# Mutating a nanobody against an antibiotic biosynthesis monooxygenase family protein

The target was an antibiotic biosynthesis monooxygenase family protein from Rhodospirillales.

Target sequence: MAIARIWSCRADPKDPDAYPRHFRDKVLPELDTIPGFLGAMLMRRDLDGAIEYTVLTRWVSLDVIRRFTGRDVNAAVVHPDIAVALIDYDQTVTHSEIVEKVWSSR

Starting nanobody, numbered sequentially along the chain: QVQLVESGGGLVQAGGSLRLSCAASESIFGFRTMGWFRQAPGPEREFVATISRRGSVTYYRNSVKGRFTISRDNAKNTVYLQMNNMKPEDTAVYYCAAADGLFKTKAEEFDYWGQGTQVTVSS

A model of the two together, with the target as the first chain:
Amino acid sequence: MAIARIWSCRADPKDPDAYPRHFRDKVLPELDTIPGFLGAMLMRRDLDGAIEYTVLTRWVSLDVIRRFTGRDVNAAVVHPDIAVALIDYDQTVTHSEIVEKVWSSR
Amino acid sequence: QVQLVESGGGLVQAGGSLRLSCAASESIFGFRTMGWFRQAPGPEREFVATISRRGSVTYYRNSVKGRFTISRDNAKNTVYLQMNNMKPEDTAVYYCAAADGLFKTKAEEFDYWGQGTQVTVSS
């Protein structure tokens, strides 16, 4: 069964596009090099004084995820340049087995 | 066995240039973040630069930005460090290293290390 990995951060409203640009330009191209990466969604929620971004990535297995995370699969993967631009972010990540996936054709 | 082998070290005058190479076994290089660290006299290895598996993401220590460039040739299983406008404070033993995972910058995050190559910058 596929694995979901979900991570969130809070971005400064004064620079709302910093994280999406980083994800598109830096993170996603590297994810695409990993056999067994199945896709991602980047989601946004506006908070008082912050923008919350949530990334859901899908993977064939935990072992494959280690090619993205390294030794500690539960550690966040955050480039230093974007880390200093964020208000905060999840330091640890949990994983869920995907038991049902449905897309509507309508 | 996994092996990282640095080459290209030597003596260079301040303001000069030097290019380091690091050859790695195919089993290690093609799936890993590569990095360069250095150690001057003292106990601590200092981060210099890293490059992602695809080569599209790099990160540099602030004191070397604009002077040093990390690159990789995945067909040759080799990572390079081009060092321009060198300064006496760049004098150190330079180590090639490899890690699983993305965006690694701390020495303890790297699992494989070369034996080092001496770089000396004279004033």
């Amino acid at each position: 069964m596929a694995i979901a990995r979900i991570w969130s951060c809070r971005a400064d409203p004064k620079d709302p596009d910093a994280y999406p640009r980083h994800f598109r330009d830096k993170v996603l191209p590297e994810l695409d090099t990993i056999p067994g990466f199945l896709g991602a969604m980047l989601m946004r929620r506006d908070l008082d004084g912050a923008i919350e971004y949530t990334v859901l990535t899908r993977w064939v297995s935990l072992d494959v995820i280690r090619r993205f995370t390294g030794r500690d699969v539960n550690a966040a993967v955050v480039h230093p340049d974007i880390a200093v631009a964020l208000i905060d972010y999840d330091q640890t990540v949990t994983h869920s087995e995907i038991v049902e996936k449905v897309w509507s054709s309508r | 066995q996994v092996q990282l082998v640095e080459s290209g070290g030597g003596l260079v005058q301040a303001g000069g240039s030097l290019r380091l190479s690091c050859a790695a076994s195919e089993s290690i290089f093609g799936f890993r973040t590569m990095g360069w660290f250095r150690q001057a006299p003292g106990p601590e290895r200092e981060f210099v630069a890293t490059i992602s598996r695809r080569g599209s993401v790099t990160y540099y220590r602030n004191s070397v930005k604009g002077r040093f460039t990390i690159s990789r040739d995945n067909a040759k299983n080799t990572v390079y460090l081009q060092m321009n406008n060198m300064k006496p404070e760049d004098t150190a033993v330079y180590y090639c290293a490899a890690a699983d995972g993305l965006f690694k910058t701390k020495a303890e995050e790297f699992d494989y290390w070369g034996q080092g190559t001496q770089v000396t910058v004279s004033s």

All structures and binding changes described here were predicted by computation, not observed in experiments.

## Round 1: R53Y

Arg53, in the binder's CDR2, hydrogen-bonded to the side chain and backbone of target Thr33 and lay against Thr33 and Ile34. Replacing it with tyrosine was predicted to be neutral, so the starting design remained the current lead.

Tyr53 still touched Thr33 but gave up the other contacts, while its backbone and that of binder Gly55 gained hydrogen bonds to target Glu30. The gains and losses probably offset each other.

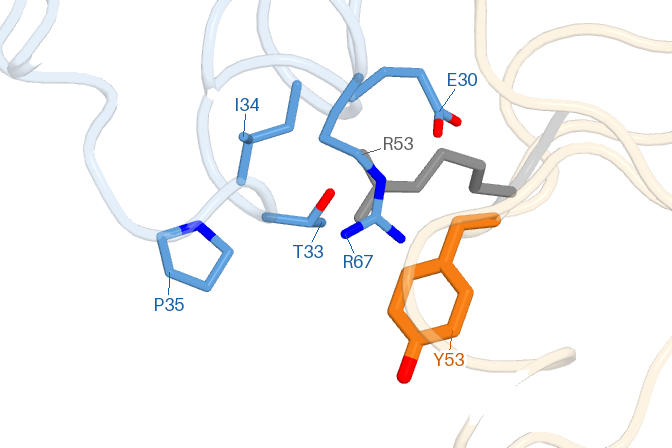
R53Y near target Glu30, Thr33 and Ile34, with the old side chain in gray, the new one in orange and target residues in blue. In every panel, a dashed line is a polar contact in that particular model; a bond that most other predictions lack is treated as absent in the text.

## Round 2: R54L+F103W

Binder Arg54 rested against target Pro29 and Thr33 and made a backbone hydrogen bond to Glu30. In CDR3, Phe103 sat among target Val27, Val77, Val78 and His79. Computed binding went down, and the pair was dropped.

The variant could not be placed reliably on the target. Tryptophan may have been too large for that valine-rich patch, although losing Arg54 could also have been responsible.

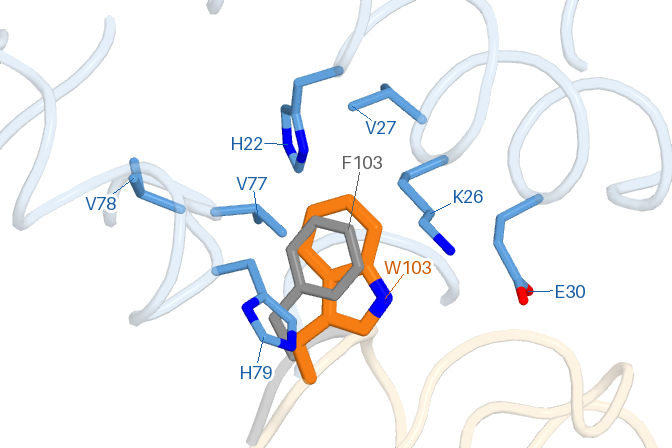
F103W with target Val27, Val77, Val78 and His79.

## Round 3: S52A+S56T

Both CDR2 serines hydrogen-bonded to target Glu30, with Ser56 using its backbone as well as its hydroxyl. The double mutation was predicted to be beneficial and became the current lead.

Ala52 kept contact with Glu30 without a hydrogen bond, and Thr56 only grazed it. These contacts did not explain the gain. One possibility is that the serine bonds barely repaid the cost of stripping water from the polar groups. Neither mutation was tested alone.

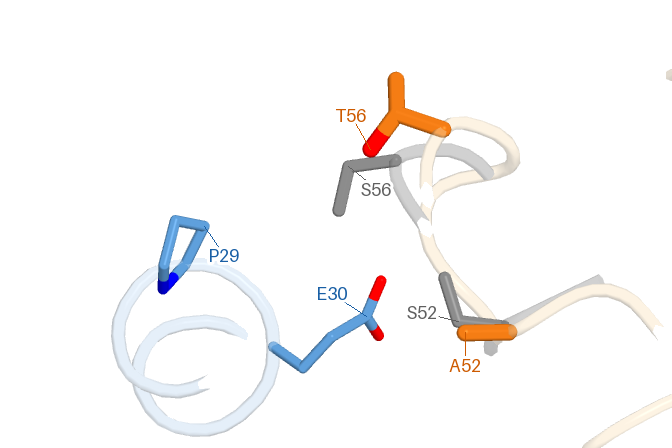
S52A and S56T beside target Pro29 and Glu30.

## Round 4: R53L

In the current lead, binder Arg53 touched and hydrogen-bonded to target Thr33, and its backbone bonded to Glu30. With leucine here, computed binding went up, and R53L was carried forward alongside S52A+S56T.

Leu53 lost the hydrogen bonds to Thr33 but still leaned on it and kept the backbone bond. Elsewhere, binder Arg32 came close to the similarly charged target Arg67. Leucine may have covered the threonine's methyl group with less flexibility to lose than arginine, and with a better fit than the larger tyrosine of round 1.

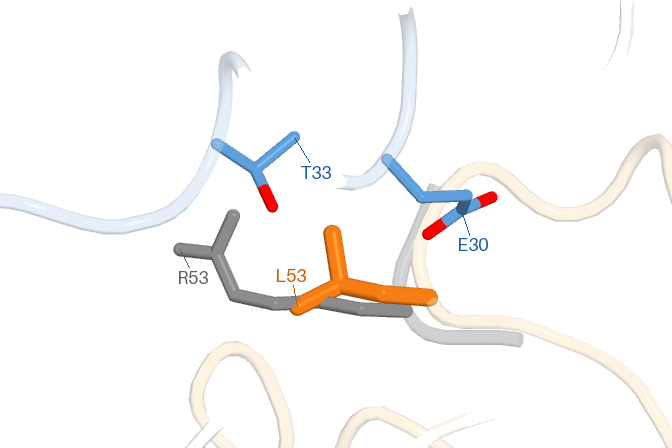
R53L next to target Glu30 and Thr33.

## Round 5: L102R

Leu102 in CDR3 nestled against target Glu30, Phe68 and Val77, and shared a backbone-to-backbone hydrogen bond with Phe68. Arginine was predicted to be strongly deleterious and was not kept.

No dependable binding geometry emerged. Even with Glu30 nearby, burying a long, charged side chain beside phenylalanine and valine was probably costly.

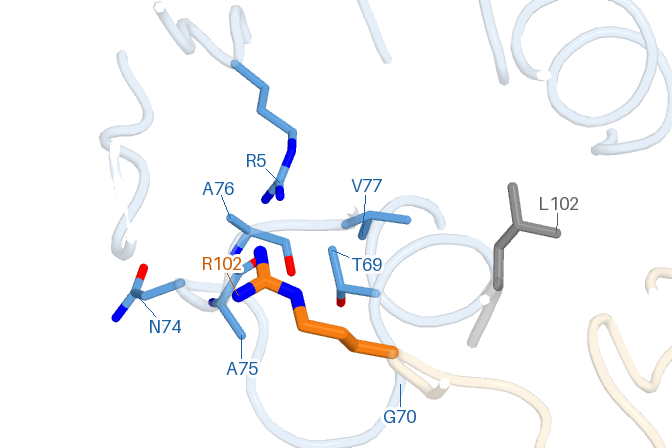
L102R overlaid on the current lead's pose, with target Thr69, Gly70 and Val77.

## Round 6: G30Y+G101Y

The backbone of Gly30 in CDR1 hydrogen-bonded to target Arg67, while Gly101 in CDR3 skimmed the target stretch from Arg66 to Gly70. Computed binding fell sharply, and both glycines stayed.

The modelled complex was too uncertain for its contacts to be read. Glycine allows close approach and unusual backbone angles, so a tyrosine at either site may have clashed or reshaped its loop.

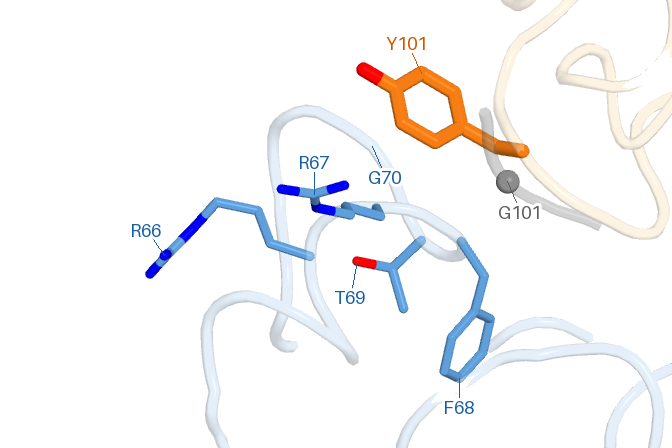
G101Y alongside target residues Arg66 through Gly70.

## Round 7: D111M

Asp111 in CDR3 lay against target Arg71 and formed a salt bridge with it. The mutation was predicted to be highly deleterious, leaving the current lead unchanged.

The variant had no well-defined placement. Methionine cannot pair with arginine's positive charge, and because this was a single mutation, the result suggested that the salt bridge was an important anchor.

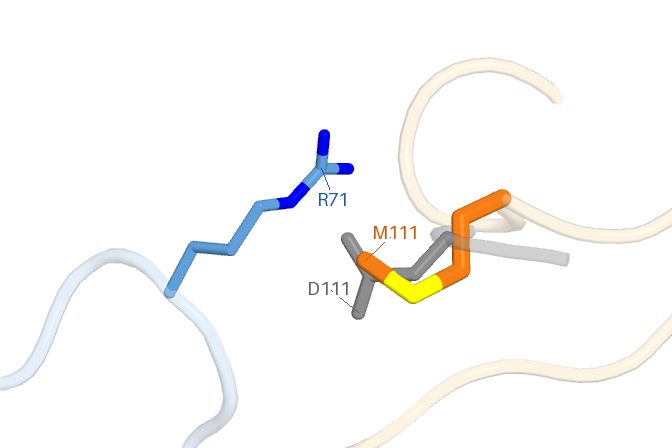
D111M with target Arg71.

## Round 8: A52T+K104G

Binder Ala52 touched target Glu30, and Lys104 in CDR3 hydrogen-bonded to the backbone of target Thr69. Together, the mutations sent computed binding far down and were discarded.

No trustworthy complex was predicted. Branched threonine might have crowded Glu30, while glycine removed the lysine's hydrogen-bond donor and might have loosened CDR3. Their effects could not be separated.

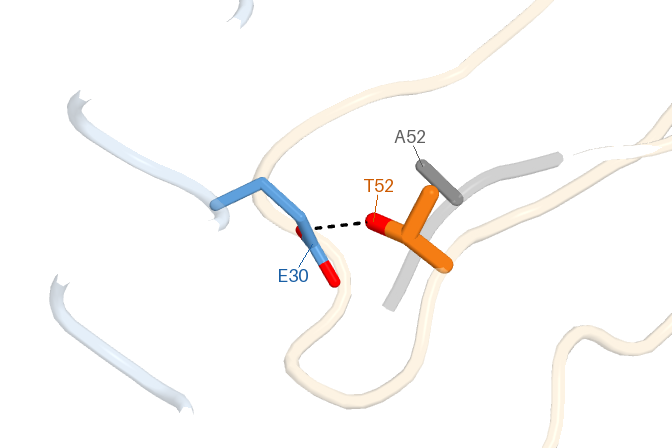
A52T beside target Glu30.

## Round 9: R32Y

Arg32 in CDR1 hydrogen-bonded to the side chain and backbone of target Thr33 and contacted Ile34, while sitting near the positive charge of target Arg67. Tyrosine was predicted to be strongly deleterious, so arginine stayed.

Tyr32 made no consistent contact with the target. Binder Phe31 gained a contact with Arg67, but binder Arg54 no longer rested against Glu30. The hold of Arg32 on Thr33 and Ile34 apparently outweighed any charge repulsion.

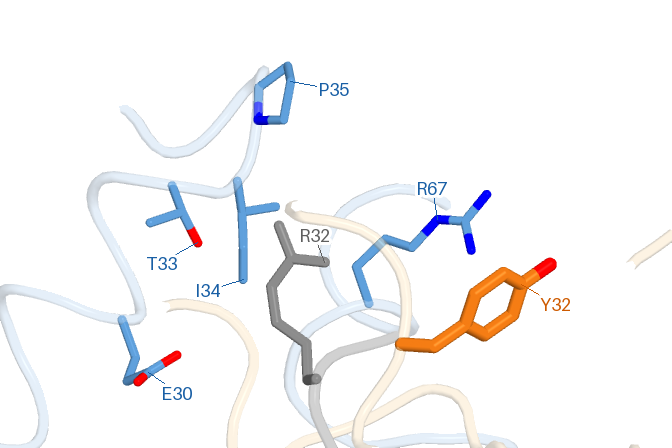
R32Y with target Thr33, Ile34 and Arg67.

## Round 10: A52S+E109D

Binder Ala52 sat against target Glu30, and Glu109 in CDR3 only brushed target Arg71. Computed binding dropped steeply, and the pair was set aside.

Ser52 regained its hydrogen bond to Glu30, and Asp109 formed a salt bridge with Arg71. Binder Gly55 and Thr56 also added hydrogen bonds, although Arg54 lost its packing against target Glu30. The contacts did not account for so large a decline. A preference for alanine at position 52 would fit rounds 3, 8 and 10, but each included a second mutation.

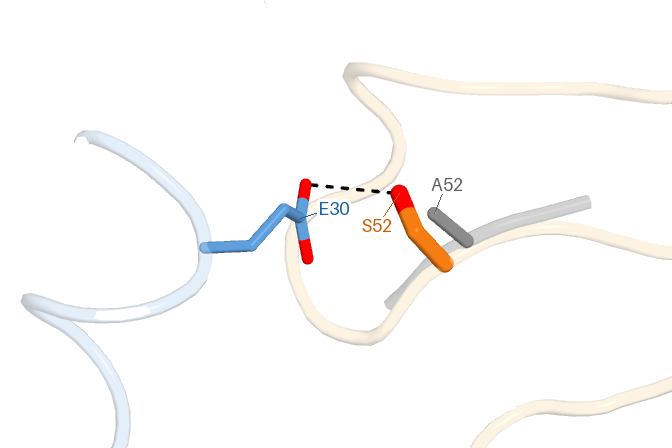
A52S next to target Glu30.

## Round 11: R54F+V57Q

In CDR2, Arg54 lay across target Pro29, Glu30 and Thr33, with its backbone bonded to Glu30, and Val57 touched target Lys26. This combination was predicted to be severely deleterious and was not adopted.

Its binding mode was unresolved. Glutamine may have suited the hydrocarbon part of Lys26 less well than valine did. Alternatively, a hydrophobic residue at position 54 may have sacrificed a useful positive charge near Glu30, as it may have in round 2.

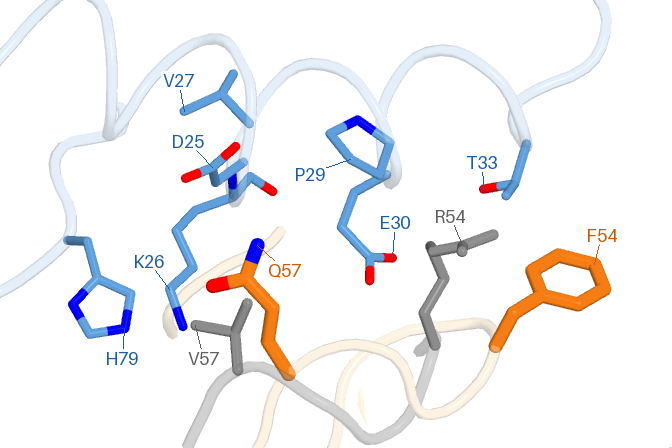
R54F and V57Q with target Lys26, Pro29, Glu30 and Thr33.

## Round 12: T58L

Thr58 in CDR2 hydrogen-bonded through its backbone to target His79. Leucine brought computed binding down by a wide margin, and threonine was retained.

The bond disappeared, leaving Leu58 in only marginal contact with His79. Leucine has the same backbone groups, so threonine's branched, polar side chain probably helped hold the strand in position.

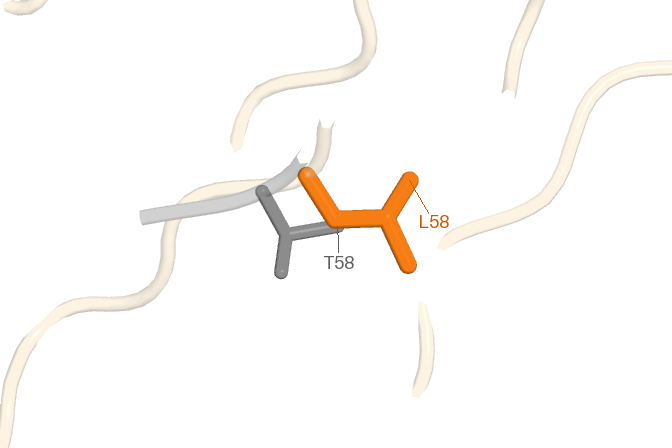
T58L in the binder, with no target residue near enough to be drawn.

## Round 13: K104P

Binder Lys104 donated a hydrogen bond to the backbone of target Thr69. Proline was predicted to be very deleterious, and the current lead stood.

Pro104 had no lasting contact with the target, and new hydrogen bonds from binder Gly55 and Thr56 did not compensate. Losing the Thr69 bond would also fit round 8, though both proline and glycine could have disturbed the loop's shape.

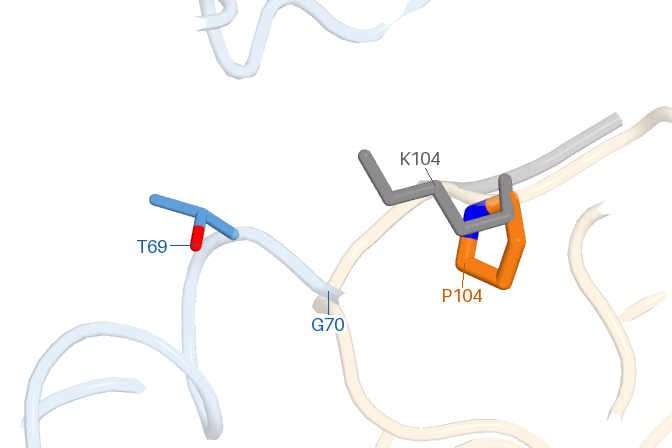
K104P near target Thr69 and Gly70.

## Round 14: R32D+D100Y

Binder Arg32 engaged target Thr33 and Ile34 close to Arg67, while Asp100 in CDR3 just reached target Arg66 and Arg67. Computed binding went down heavily, and neither mutation was kept.

Asp32 formed a salt bridge with Arg67 in place of the Thr33 and Ile34 contacts, and Tyr100 met target Arg71. In CDR2, Ala52 lost its contact with target Glu30, Leu53 its backbone bond to Glu30, and Arg54 its contact with target Pro29. The new interactions may have drawn the binder away from a better fit.

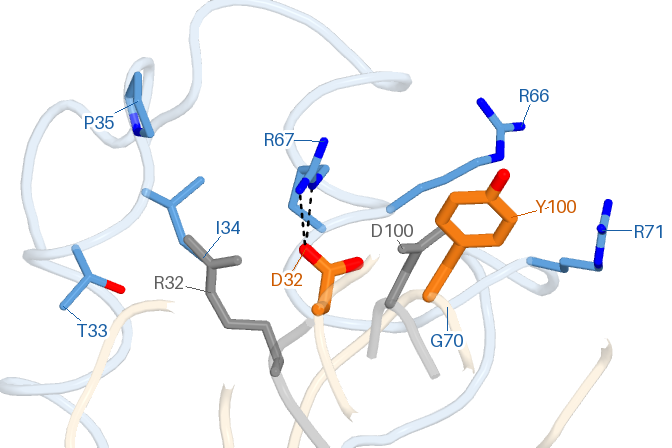
R32D and D100Y with target Thr33, Ile34, Arg66, Arg67 and Arg71.

## Round 15: R32S+L102F

Binder Arg32 bonded to target Thr33 and touched Ile34, and binder Leu102 contacted target Glu30, Phe68 and Val77. The pair was predicted to be strongly deleterious and went no further.

Ser32 bonded to the backbone of target Arg67 instead. Phe102 preserved the backbone bond to Phe68 but traded Val77 for Ile34. Every replacement of Arg32 had lost its bonds to Thr33, making that a plausible cause, though the bulkier Phe102 may have contributed.

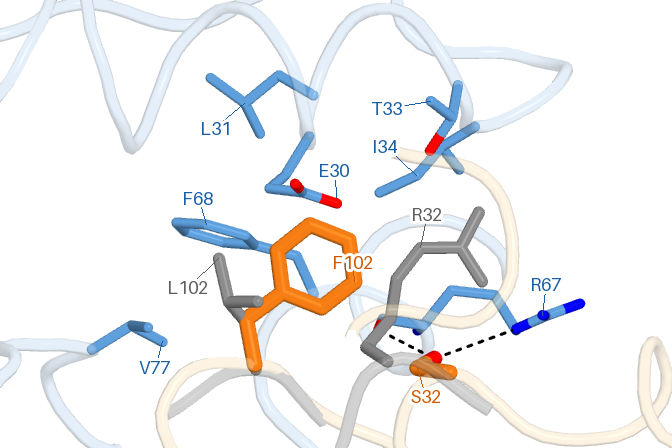
R32S and L102F with target Thr33, Ile34, Arg67, Phe68 and Val77.

## Round 16: G30Y+F103N

Binder Gly30 made a backbone bond to target Arg67, and binder Phe103 covered target Val27, Val77, Val78 and His79. A large fall in computed binding left the current lead in place.

The variant's position on the target was uncertain. Small, polar asparagine would be a poor partner for the valines, but G30Y also appeared in round 6 and could have contributed to both declines.

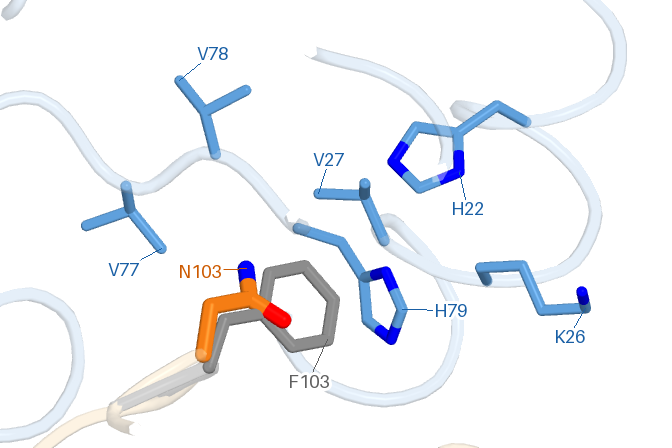
F103N overlaid on the current lead's pose, with target Val27, Val77, Val78 and His79.

## The final design: S52A+R53L+S56T

The best design combined the mutations from rounds 3 and 4. Its computed binding was far better than that of the starting nanobody, and its interface was predicted with confidence.

Final sequence: QVQLVESGGGLVQAGGSLRLSCAASESIFGFRTMGWFRQAPGPEREFVATIALRGTVTYYRNSVKGRFTISRDNAKNTVYLQMNNMKPEDTAVYYCAAADGLFKTKAEEFDYWGQGTQVTVSS

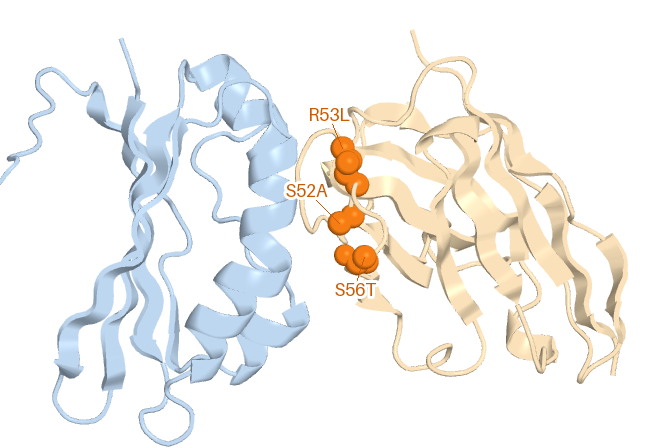
The whole final complex, with the target in pale blue, the binder in pale orange and the side chains of Ala52, Leu53 and Thr56 as orange spheres.

## What this target wants from a binder

Along the target helix bearing Glu30 and Thr33, the predictions favored leucine at binder position 53, Ala52 and Thr56 as a pair, and a long hydrogen-bond donor, arginine, at position 32. Single mutations also supported threonine at 58 near target His79, hydrophobic leucine at 102 against Phe68 and Val77, lysine at 104 reaching the Thr69 backbone, and an acidic residue at 111 facing Arg71.

The case for keeping binder Phe103 on the valine patch, Arg54 and Val57 along the helix, and glycines at 30 and 101 was less direct, because these were changed only in pairs.

The predictions disfavored putting charge into the hydrophobic CDR3 contact, adding bulk at the glycines, and sacrificing Arg32 to relieve its apparent repulsion. Extra hydrogen bonds and salt bridges were a poor guide on their own, since several variants gained them while computed binding fell sharply.